The target was the T9SS type A sorting domain-containing protein from Ferruginibacter yonginensis.

Target sequence, possibly a single domain: NINSATVKVAAVVTATKQGVSIYPNPVVGDNINVHFNGQPLGEYQISIYNAVGQMLHQQTLKINNNQQLTTITIPHLATGSYELKWVGADAKINTVPFMK

Starting antibody Fv: VH: EVQLQESGPSLVKPSQTLSLTCSVTGDSITNLRLSWIRKFPGNKLEYMGYIDYNGSTNYHPSLKSRISITRDTSKNQYYLQLNSVTTEDTATYYCASNNKFVWGAGTTVTVSS VL: DIVLTQSPATLSVTPGDSVSLSCRASQSVEELLHWYQQKSHESPRLLIKYIDELGSGIPSRFSGSGSGTDFTLSINSVETEDFGMYFCQQKYLFPSTFGGGTKLEIK

Computed backbone of the complex, before any changes:
Amino acid sequence: NINSATVKVAAVVTATKQGVSIYPNPVVGDNINVHFNGQPLGEYQISIYNAVGQMLHQQTLKINNNQQLTTITIPHLATGSYELKWVGADAKINTVPFMK
Amino acid sequence: EVQLQESGPSLVKPSQTLSLTCSVTGDSITNLRLSWIRKFPGNKLEYMGYIDYNGSTNYHPSLKSRISITRDTSKNQYYLQLNSVTTEDTATYYCASNNKFVWGAGTTVTVSS
Amino acid sequence: DIVLTQSPATLSVTPGDSVSLSCRASQSVEELLHWYQQKSHESPRLLIKYIDELGSGIPSRFSGSGSGTDFTLSINSVETEDFGMYFCQQKYLFPSTFGGGTKLEIK
Repeated sequence: NINSATVKVAAVVTATKQGVSIYPNPVVGDNINVHFNGQPLGEYQISIYNAVGQMLHQQTLKINNNQQLTTITIPHLATGSYELKWVGADAKINTVPFMK
Repeated sequence: EVQLQESGPSLVKPSQTLSLTCSVTGDSITNLRLSWIRKFPGNKLEYMGYIDYNGSTNYHPSLKSRISITRDTSKNQYYLQLNSVTTEDTATYYCASNNKFVWGAGTTVTVSS
Repeated sequence: DIVLTQSPATLSVTPGDSVSLSCRASQSVEELLHWYQQKSHESPRLLIKYIDELGSGIPSRFSGSGSGTDFTLSINSVETEDFGMYFCQQKYLFPSTFGGGTKLEIK
């Protein structure tokens, strides 16, 4: 779903690692928009951590297509540094840093 | 086909540690997200926590101070340890594969003096 | 925690009847809603995963539907082996949670 109007807005600034990108970076408001480009299909555990390693959010995401978009909402997300972590069936620890 | 089987004591005294083993066949536990789930008298189910493909764990917040889930990949087993049990921990305990949607038959544990 | 509310608590039917069981979530669980059957003294058996995907070996008389917060398990022409407990599970947010169940029993 990378072809949505949201994608067009996010093309300005992104944080990307291994085909997973967060846009815009820095994040504006409470919404963290994530593009999962080219990731194996299936279930992933997705977590967001702050700079001191405190987990702020965890959810399951089922990746159904090669260009998966998702939005994670964390009310009142504070200014600072963060990491998005995702774990799928390959057991690799995957992270991409981002800012608010 | 993935199969799971629980083993351990059926009776544990209050304040002791409940230890259960889940033996897994049909796939390597490194390919599975593995959980412990319990069913209380009255049929309420509680998802206690899981151990992920990479060995990391996540625990129900109400149990976080007393639960441990570990695994031994060479034996293809994973384990539940629940410390400081009370009679409220009396339940049927299931091991389950989260990503394969398969459950063990369950083992009933009574916590009683 | 996401609360799953199942209704009715008990459903009494005659074999051959068609029935629908409800599961309602306190907030959106997207597509991460699954249905299980549990008969007395047996392990839970997956019926439907991801709202509407039939589990392996499950008869086509079972189907699932719904979205977001409101989900339905349907059984077309109940058979005698279908009596037992049915529950839904959400795996969207940790901790995963379960409905209180619906007992399907013979009238």

All structures here were computed, and each outcome reflects a prediction about the interface rather than a measured affinity.

## Candidate 1

Changing Y to L at heavy-chain position 50 and Y to R at light-chain position 50 (numbering each chain sequentially) was strongly disfavored by the calculation. In the starting design, heavy-chain Y50 rested against target Q45 and hydrogen-bonded to target Q58, while light-chain Y50 hydrogen-bonded to target E43 and lay against both it and target K62. The candidate could not be placed reliably, so its contacts were unknown. The starting design remained the current lead.

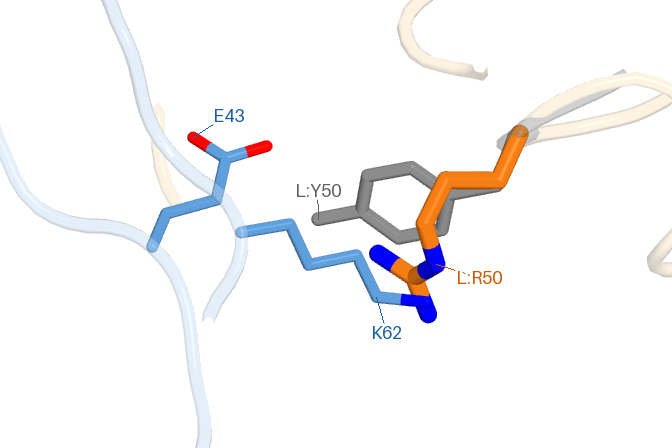
Y to R at light-chain position 50 is overlaid on the earlier pose near target E43 and K62, with the old side chain gray, the new one orange and target residues blue. In every panel, a dashed line is a polar contact in that particular model; a bond that most other predictions lack is treated as absent in the text.

## Candidate 2

Two light-chain substitutions, Y to H at position 50 and E to T at position 53, were also strongly disfavored. Both original residues had met target K62, the tyrosine through packing and the glutamate through a salt bridge. No dependable pose emerged, but threonine cannot supply that negative charge, which may have been part of the cost.

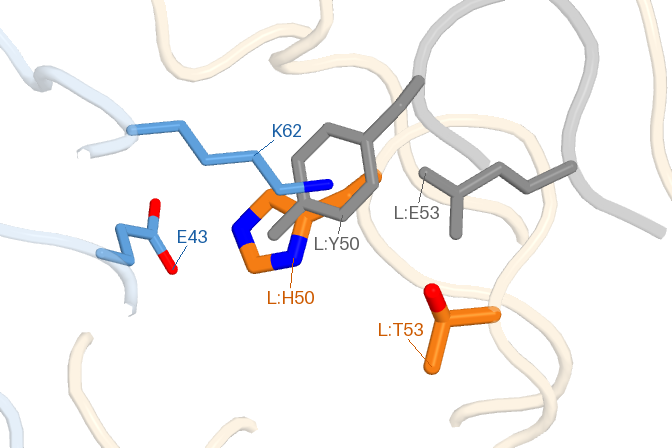
Light-chain Y to H at position 50 and E to T at position 53 are shown with target E43 and K62.

## Candidate 3

With light-chain E to D at position 31 and Y to L at position 92, the candidate was disfavored by the calculation. Light-chain E31 had formed a salt bridge with target K62 and a hydrogen bond to target N64. Aspartate, equally charged but one carbon shorter, only grazed the lysine. Light-chain L92 kept the backbone hydrogen bond to target T60, but neither it nor light-chain L93 packed against target Q59 any longer. These losses apparently outweighed a new hydrogen bond from heavy-chain R33 to the backbone of target V87.

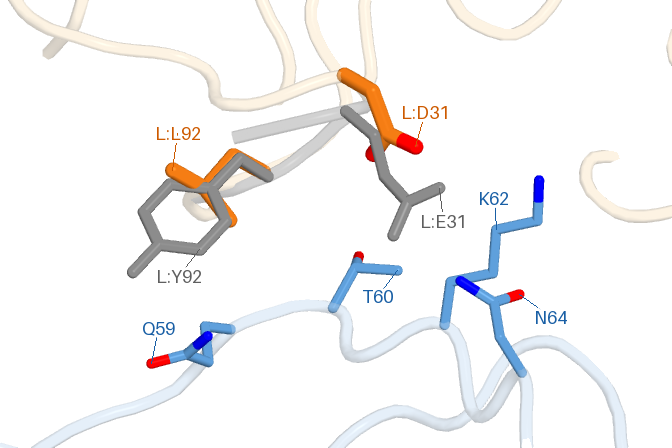
Light-chain Y to L at position 92 and E to D at position 31 appear with target Q59, T60, K62 and N64.

## Candidate 4

The light chain next received E to Q at position 31 and L to K at position 32, a pair the calculation heavily disfavored. The substitutions removed a charged partner of target K62 and replaced the leucine resting on target T60 with a positive side chain. Repulsion near the target lysine was plausible, although there was no trustworthy pose to confirm it.

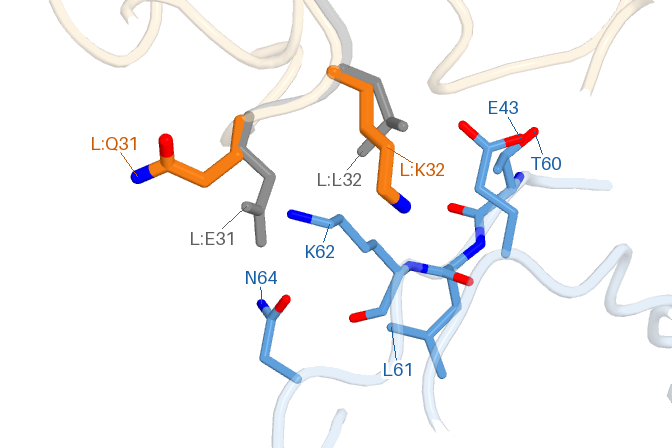
Light-chain E to Q at position 31 and L to K at position 32 are overlaid on the earlier pose beside target E43, T60, K62 and N64.

## Candidate 5

In the heavy chain, R to Y at position 33 with N to H at position 58 was strongly disfavored. The arginine had leaned on target Q45, and the asparagine had hydrogen-bonded to target Q58. Rigid rings may have fitted these polar sites poorly, but the modelled complex was too uncertain to tell.

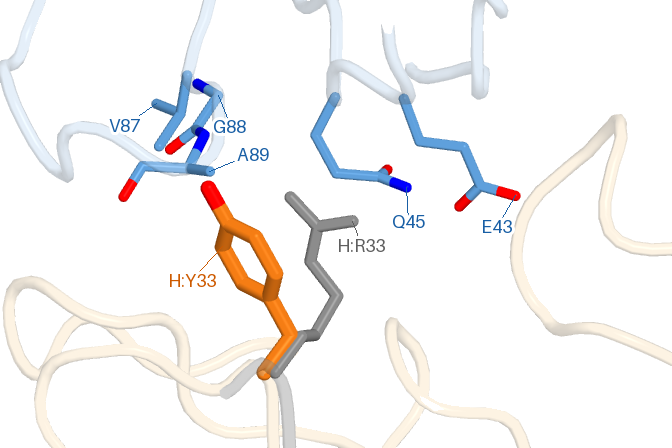
R to Y at heavy-chain position 33 is overlaid on the earlier pose near target E43, Q45 and V87.

## Candidate 6

Combining Y to F at heavy-chain position 53 with K to H at light-chain position 91 was disfavored by a wide margin. Heavy-chain Y53 had covered target loop residues G88, A89 and A91, and light-chain K91 had formed a salt bridge with target E43. Histidine is mostly neutral, so leaving that glutamate without a positive partner was one possible cause. With no reliable pose, this could not be separated from the loss of the tyrosine hydroxyl.

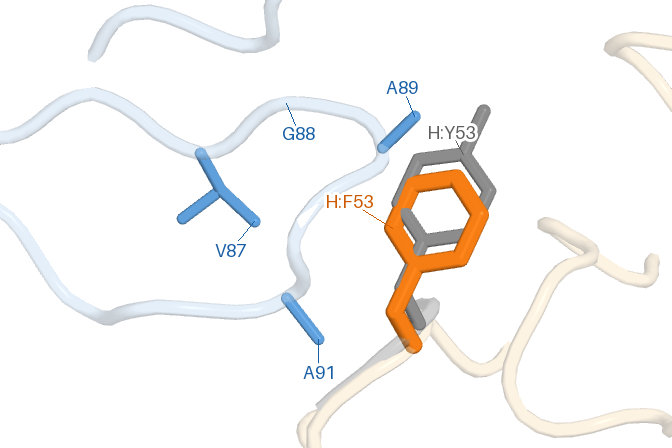
Y to F at heavy-chain position 53 is overlaid on the earlier pose beside target V87, G88, A89 and A91.

## Candidate 7

N to R at heavy-chain position 98, together with Y to F at light-chain position 92, was favored by the calculation. The asparagine, in CDR-H3, had only brushed target E43, whereas the longer arginine reached target T60 with a hydrogen bond. Heavy-chain R33 also gained a bond to the backbone of target V87. Light-chain F92 preserved both the packing on target Q59 and the backbone bond to target T60, so those contacts needed no hydroxyl. Both substitutions were carried forward in the current lead.

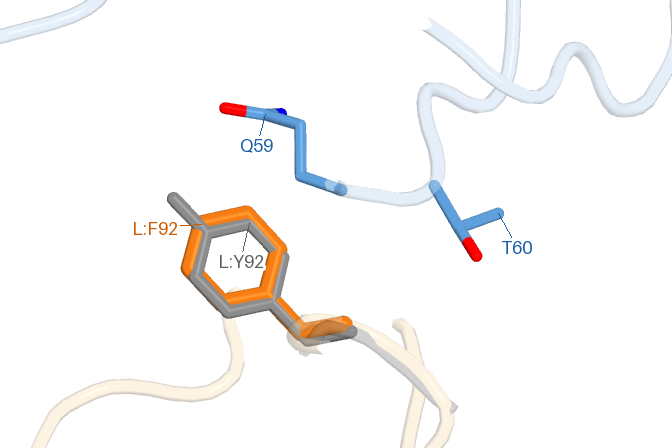
Y to F at light-chain position 92 is shown with target Q59 and T60.

## Candidate 8

Y to Q at heavy-chain position 50 and F to H at light-chain position 92 were together disfavored relative to the current lead. Heavy-chain Y50 had packed against and hydrogen-bonded to target Q45, which glutamine scarcely reached. Light-chain H92 held its backbone bond, but it and light-chain L93 lost their packing on target Q59. Leucine had done likewise, suggesting that this spot suited a six-membered aromatic ring.

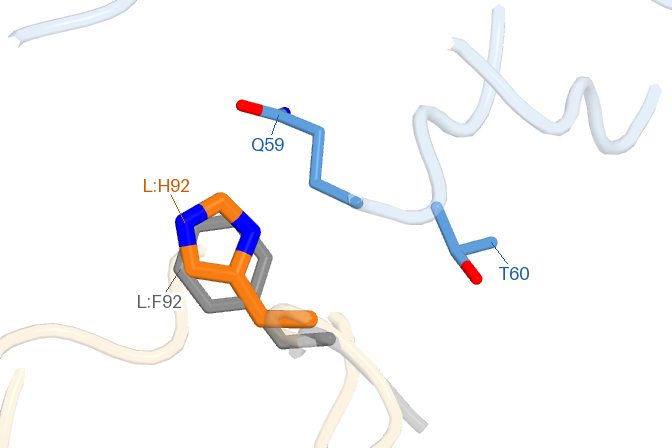
F to H at light-chain position 92 appears beside target Q59 and T60.

## Candidate 9

This candidate carried Y to N at heavy-chain position 53 and E to Q at light-chain position 30, and the calculation favored it. Where tyrosine had simply lain against the target loop, heavy-chain N53 hydrogen-bonded to the backbone of target G88 and A89 while still touching target A91. A small amide can suit such a loop, whose minimal side chains leave the backbone accessible. Heavy-chain Y50 gained a bond to target Q58, although heavy-chain N54 lost its packing on target I93. Light-chain Q30 only skimmed target L61 and T70, where glutamate had made no lasting contact. The candidate became the current lead, with the credit shared by the pair.

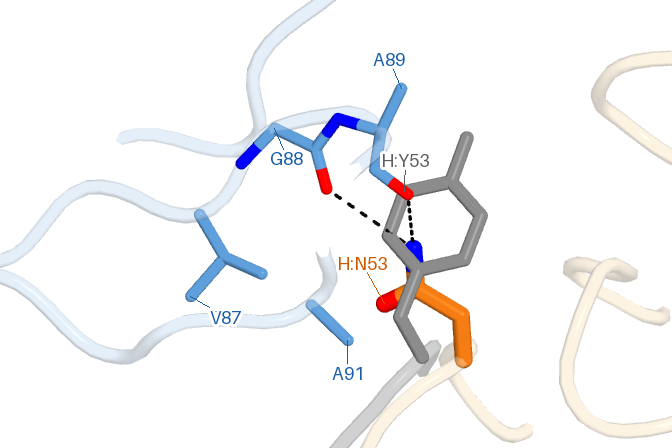
Y to N at heavy-chain position 53 is shown with target V87, G88, A89 and A91.

## Candidate 10

Heavy-chain N to S at position 58 with R to E at position 98 was disfavored by the calculation. Serine turned a marginal contact with target Q58 into a hydrogen bond, but glutamate lost the arginine's bond to target T60 and found no stable partner. Light-chain K91 also lost its salt bridge to target E43, and heavy-chain R33 its bonds to the target backbone. An added negative charge near target E43 may have outweighed the contacts gained elsewhere.

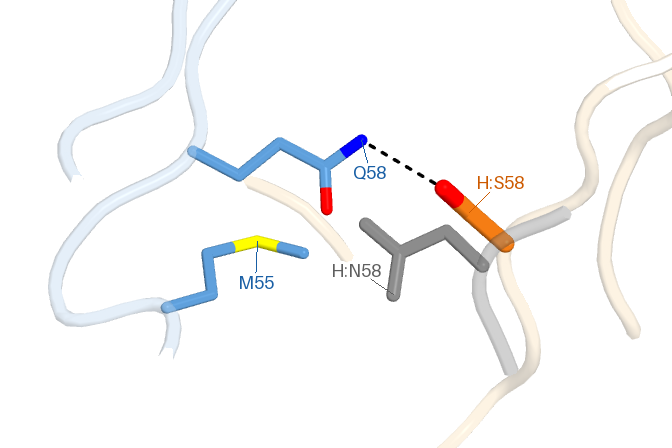
N to S at heavy-chain position 58 appears with target M55 and Q58.

## Candidate 11

Substituting F to D at both light-chain positions 92 and 94 was strongly disfavored. Light-chain D92 kept its backbone bond to target T60 but gave up the packing on target Q59. Light-chain D94 still lay against target Q58 and added hydrogen bonds to that residue's backbone and to target Q45. These probably could not repay the loss of the rings and the cost of stripping water from the carboxylates.

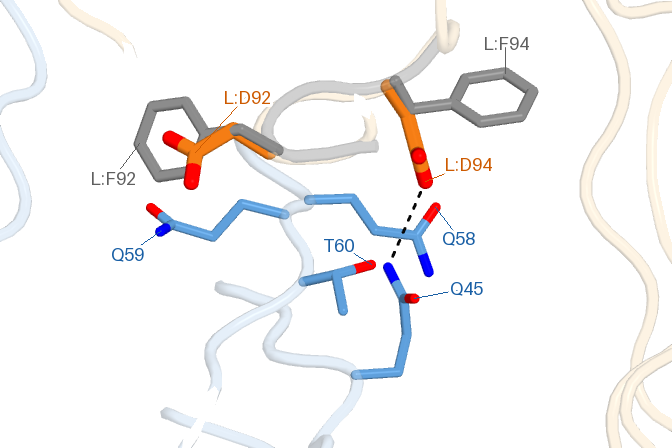
F to D at light-chain positions 92 and 94 is shown with target Q45, Q58, Q59 and T60.

## Candidate 12

Given light-chain L to I at position 32 and L to W at position 93, the calculation disfavored the result. Isoleucine preserved the packing on target T60. Tryptophan, perhaps too bulky, lost leucine's contact with target Q59 and only grazed target H57 and Q58. Heavy-chain Y50 also lost its bond to target Q58, though heavy-chain R98 gained a salt bridge with target E43.

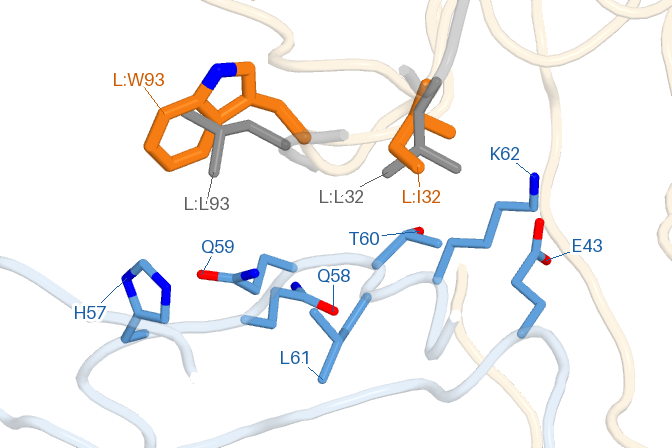
Light-chain L to I at position 32 and L to W at position 93 appear with target H57, Q58, Q59 and T60.

## Candidate 13

N to P at heavy-chain position 54 with K to H at light-chain position 91 was favored by the calculation, and both entered the current lead. The asparagine had packed only on target A91, whereas proline's nonpolar ring settled against target V87, A91 and I93. Light-chain H91 kept the backbone hydrogen bond to target T60 and lost the salt bridge to target E43, but heavy-chain R98 took over that pairing. This may explain why histidine was tolerated here, since candidate 6 had lacked the arginine. Light-chain F94 also gained a backbone bond with target Q58, while heavy-chain Y50 lost its bond to target Q45.

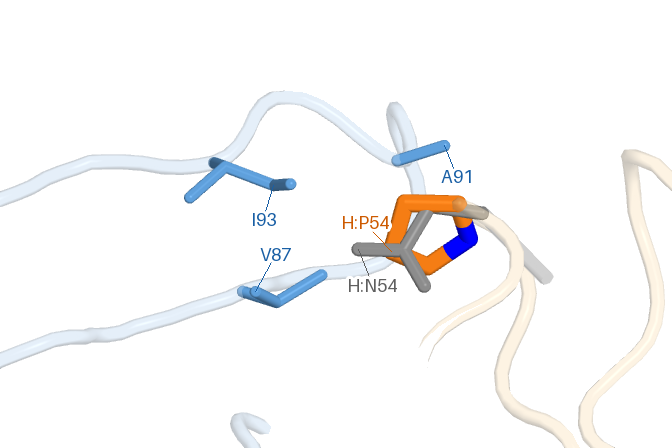
N to P at heavy-chain position 54 is shown with target V87, A91 and I93.

## Candidate 14

Light-chain Y to M at position 50 plus F to V at position 92 was heavily disfavored, and no credible pose emerged. Methionine lacks the hydroxyl suited to bonding with target E43, and valine offers much less surface than the ring that had covered target Q59. Either loss could have mattered.

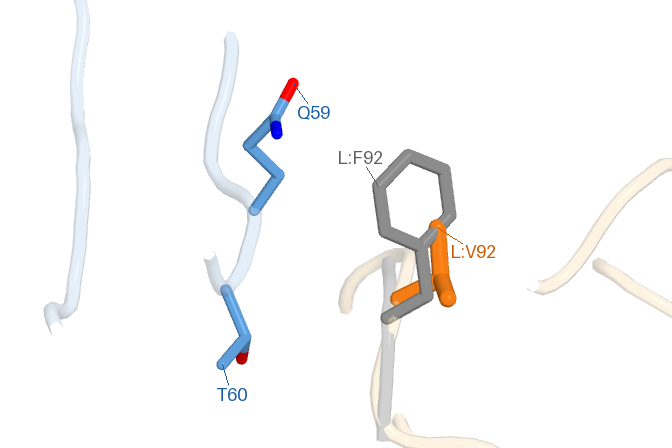
F to V at light-chain position 92 is overlaid on the earlier pose near target Q59 and T60.

## Candidate 15

N to Q at heavy-chain position 58 with F to V at light-chain position 94 was neither favored nor disfavored to any clear degree. The longer glutamine kept the hydrogen bond to target Q58, packed against it and also bonded to target Q45. Valine still touched target Q58 but lost the backbone bond, and heavy-chain Y50 traded its contacts with target Q58 for packing on target Q45. Gains and losses seemed to cancel, and the current lead stayed.

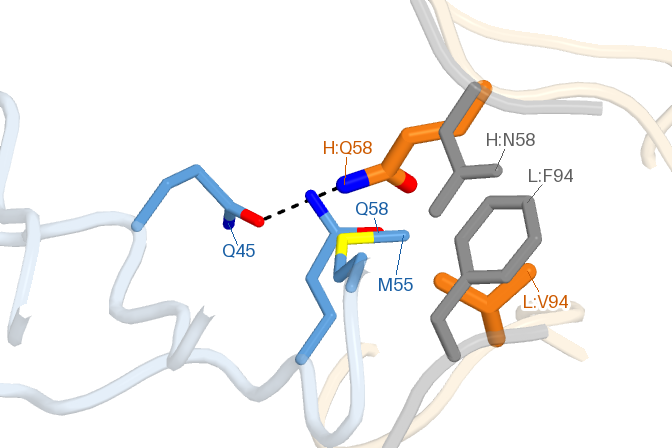
N to Q at heavy-chain position 58 and F to V at light-chain position 94 appear with target Q45, M55 and Q58.

## Candidate 16

Pairing D to E at heavy-chain position 52 with L to T at light-chain position 32 was strongly disfavored by the calculation. Aspartate had hardly met the target, while glutamate hydrogen-bonded to target Q45 and formed a salt bridge with target K85. Threonine still rested on target T60, and heavy-chain R33 exchanged its bond to the backbone of target E43 for a salt bridge. However, heavy-chain N53 lost its bonds to target G88 and A89. That may have contributed, but the contacts did not fully explain so large a drop.

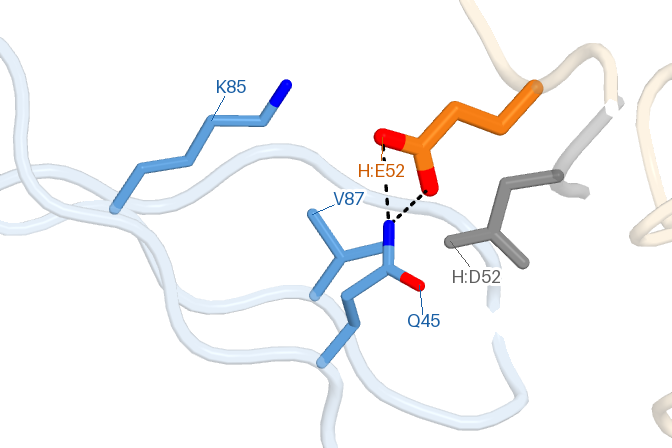
D to E at heavy-chain position 52 is shown with target Q45, K85 and V87.

## Candidate 17

Light-chain L to R at position 32 and Y to D at position 50 gave a strongly disfavored candidate. The old side chains had packed against target T60 and K62, respectively, with the tyrosine also bonding to target E43. Aspartate might have repelled that glutamate, but the pose was too uncertain to assign new contacts.

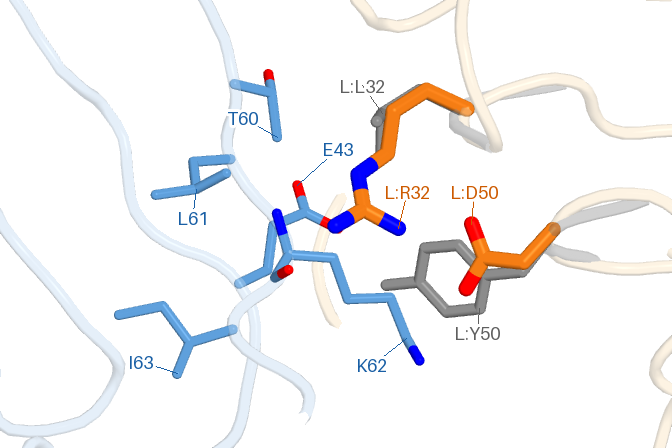
Light-chain L to R at position 32 and Y to D at position 50 are overlaid on the earlier pose beside target E43, T60 and K62.

## Candidate 18

With T to S at heavy-chain position 30 and E to L at light-chain position 31, the design was sharply disfavored and could not be placed reliably. The threonine had only brushed target A91, whereas the glutamate had engaged target K62 and N64. Leucine's lack of charge and polar groups was therefore the likelier cause, though it was not tested alone.

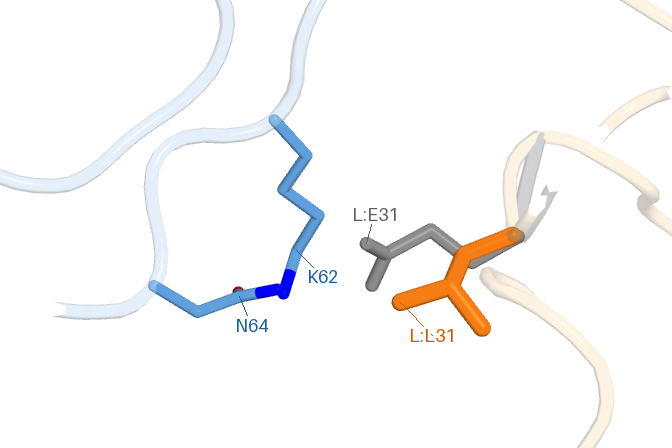
E to L at light-chain position 31 is overlaid on the earlier pose near target K62 and N64.

## What the predictions favored

The best design was candidate 13, strongly favored over the start and with a confidently predicted interface. It combined the substitutions of candidates 7, 9 and 13.

Final sequence: VH: EVQLQESGPSLVKPSQTLSLTCSVTGDSITNLRLSWIRKFPGNKLEYMGYIDNPGSTNYHPSLKSRISITRDTSKNQYYLQLNSVTTEDTATYYCASRNKFVWGAGTTVTVSS VL: DIVLTQSPATLSVTPGDSVSLSCRASQSVQELLHWYQQKSHESPRLLIKYIDELGSGIPSRFSGSGSGTDFTLSINSVETEDFGMYFCQQHFLFPSTFGGGTKLEIK

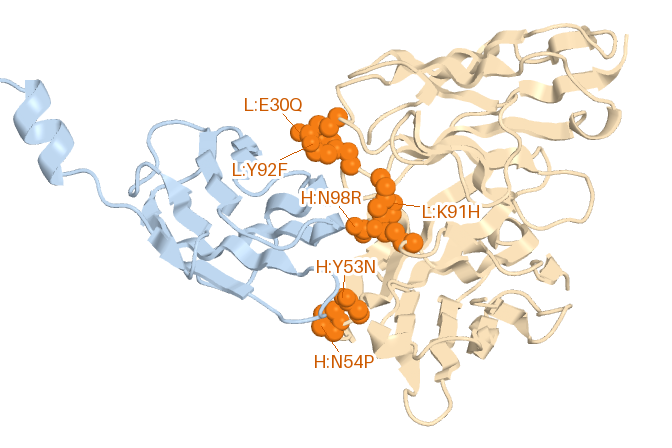
The final complex is shown with the target pale blue, the binder pale orange and the side chains that differ from the start as orange spheres.

Because substitutions came in pairs, preferences at single positions remained inferences. Along the target strand from Q58 to K62, the predictions favored backbone hydrogen bonds from light-chain positions 91, 92 and 94, with phenylalanine or tyrosine at light-chain position 92 and leucine at light-chain positions 32 and 93. Around target K62, they favored the long acidic side chains of light-chain E31 and E53 and the ring of light-chain Y50. Target E43 appeared to want a positive partner, ultimately heavy-chain R98.

On the heavy chain, the favored arrangement had R33 and a small amide at position 53 bonding to the target backbone, Y50 and an amide at position 58 meeting target Q58, and a compact nonpolar residue at position 54 against target V87, A91 and I93.

The predictions argued against shortening or neutralizing the acids near target K62, replacing Y50 in either chain, adding charge at light-chain position 32, or putting acids at heavy-chain position 98 or at light-chain positions 92 and 94 together. Extra polar contacts did not reliably compensate for losing established packing or backbone bonds.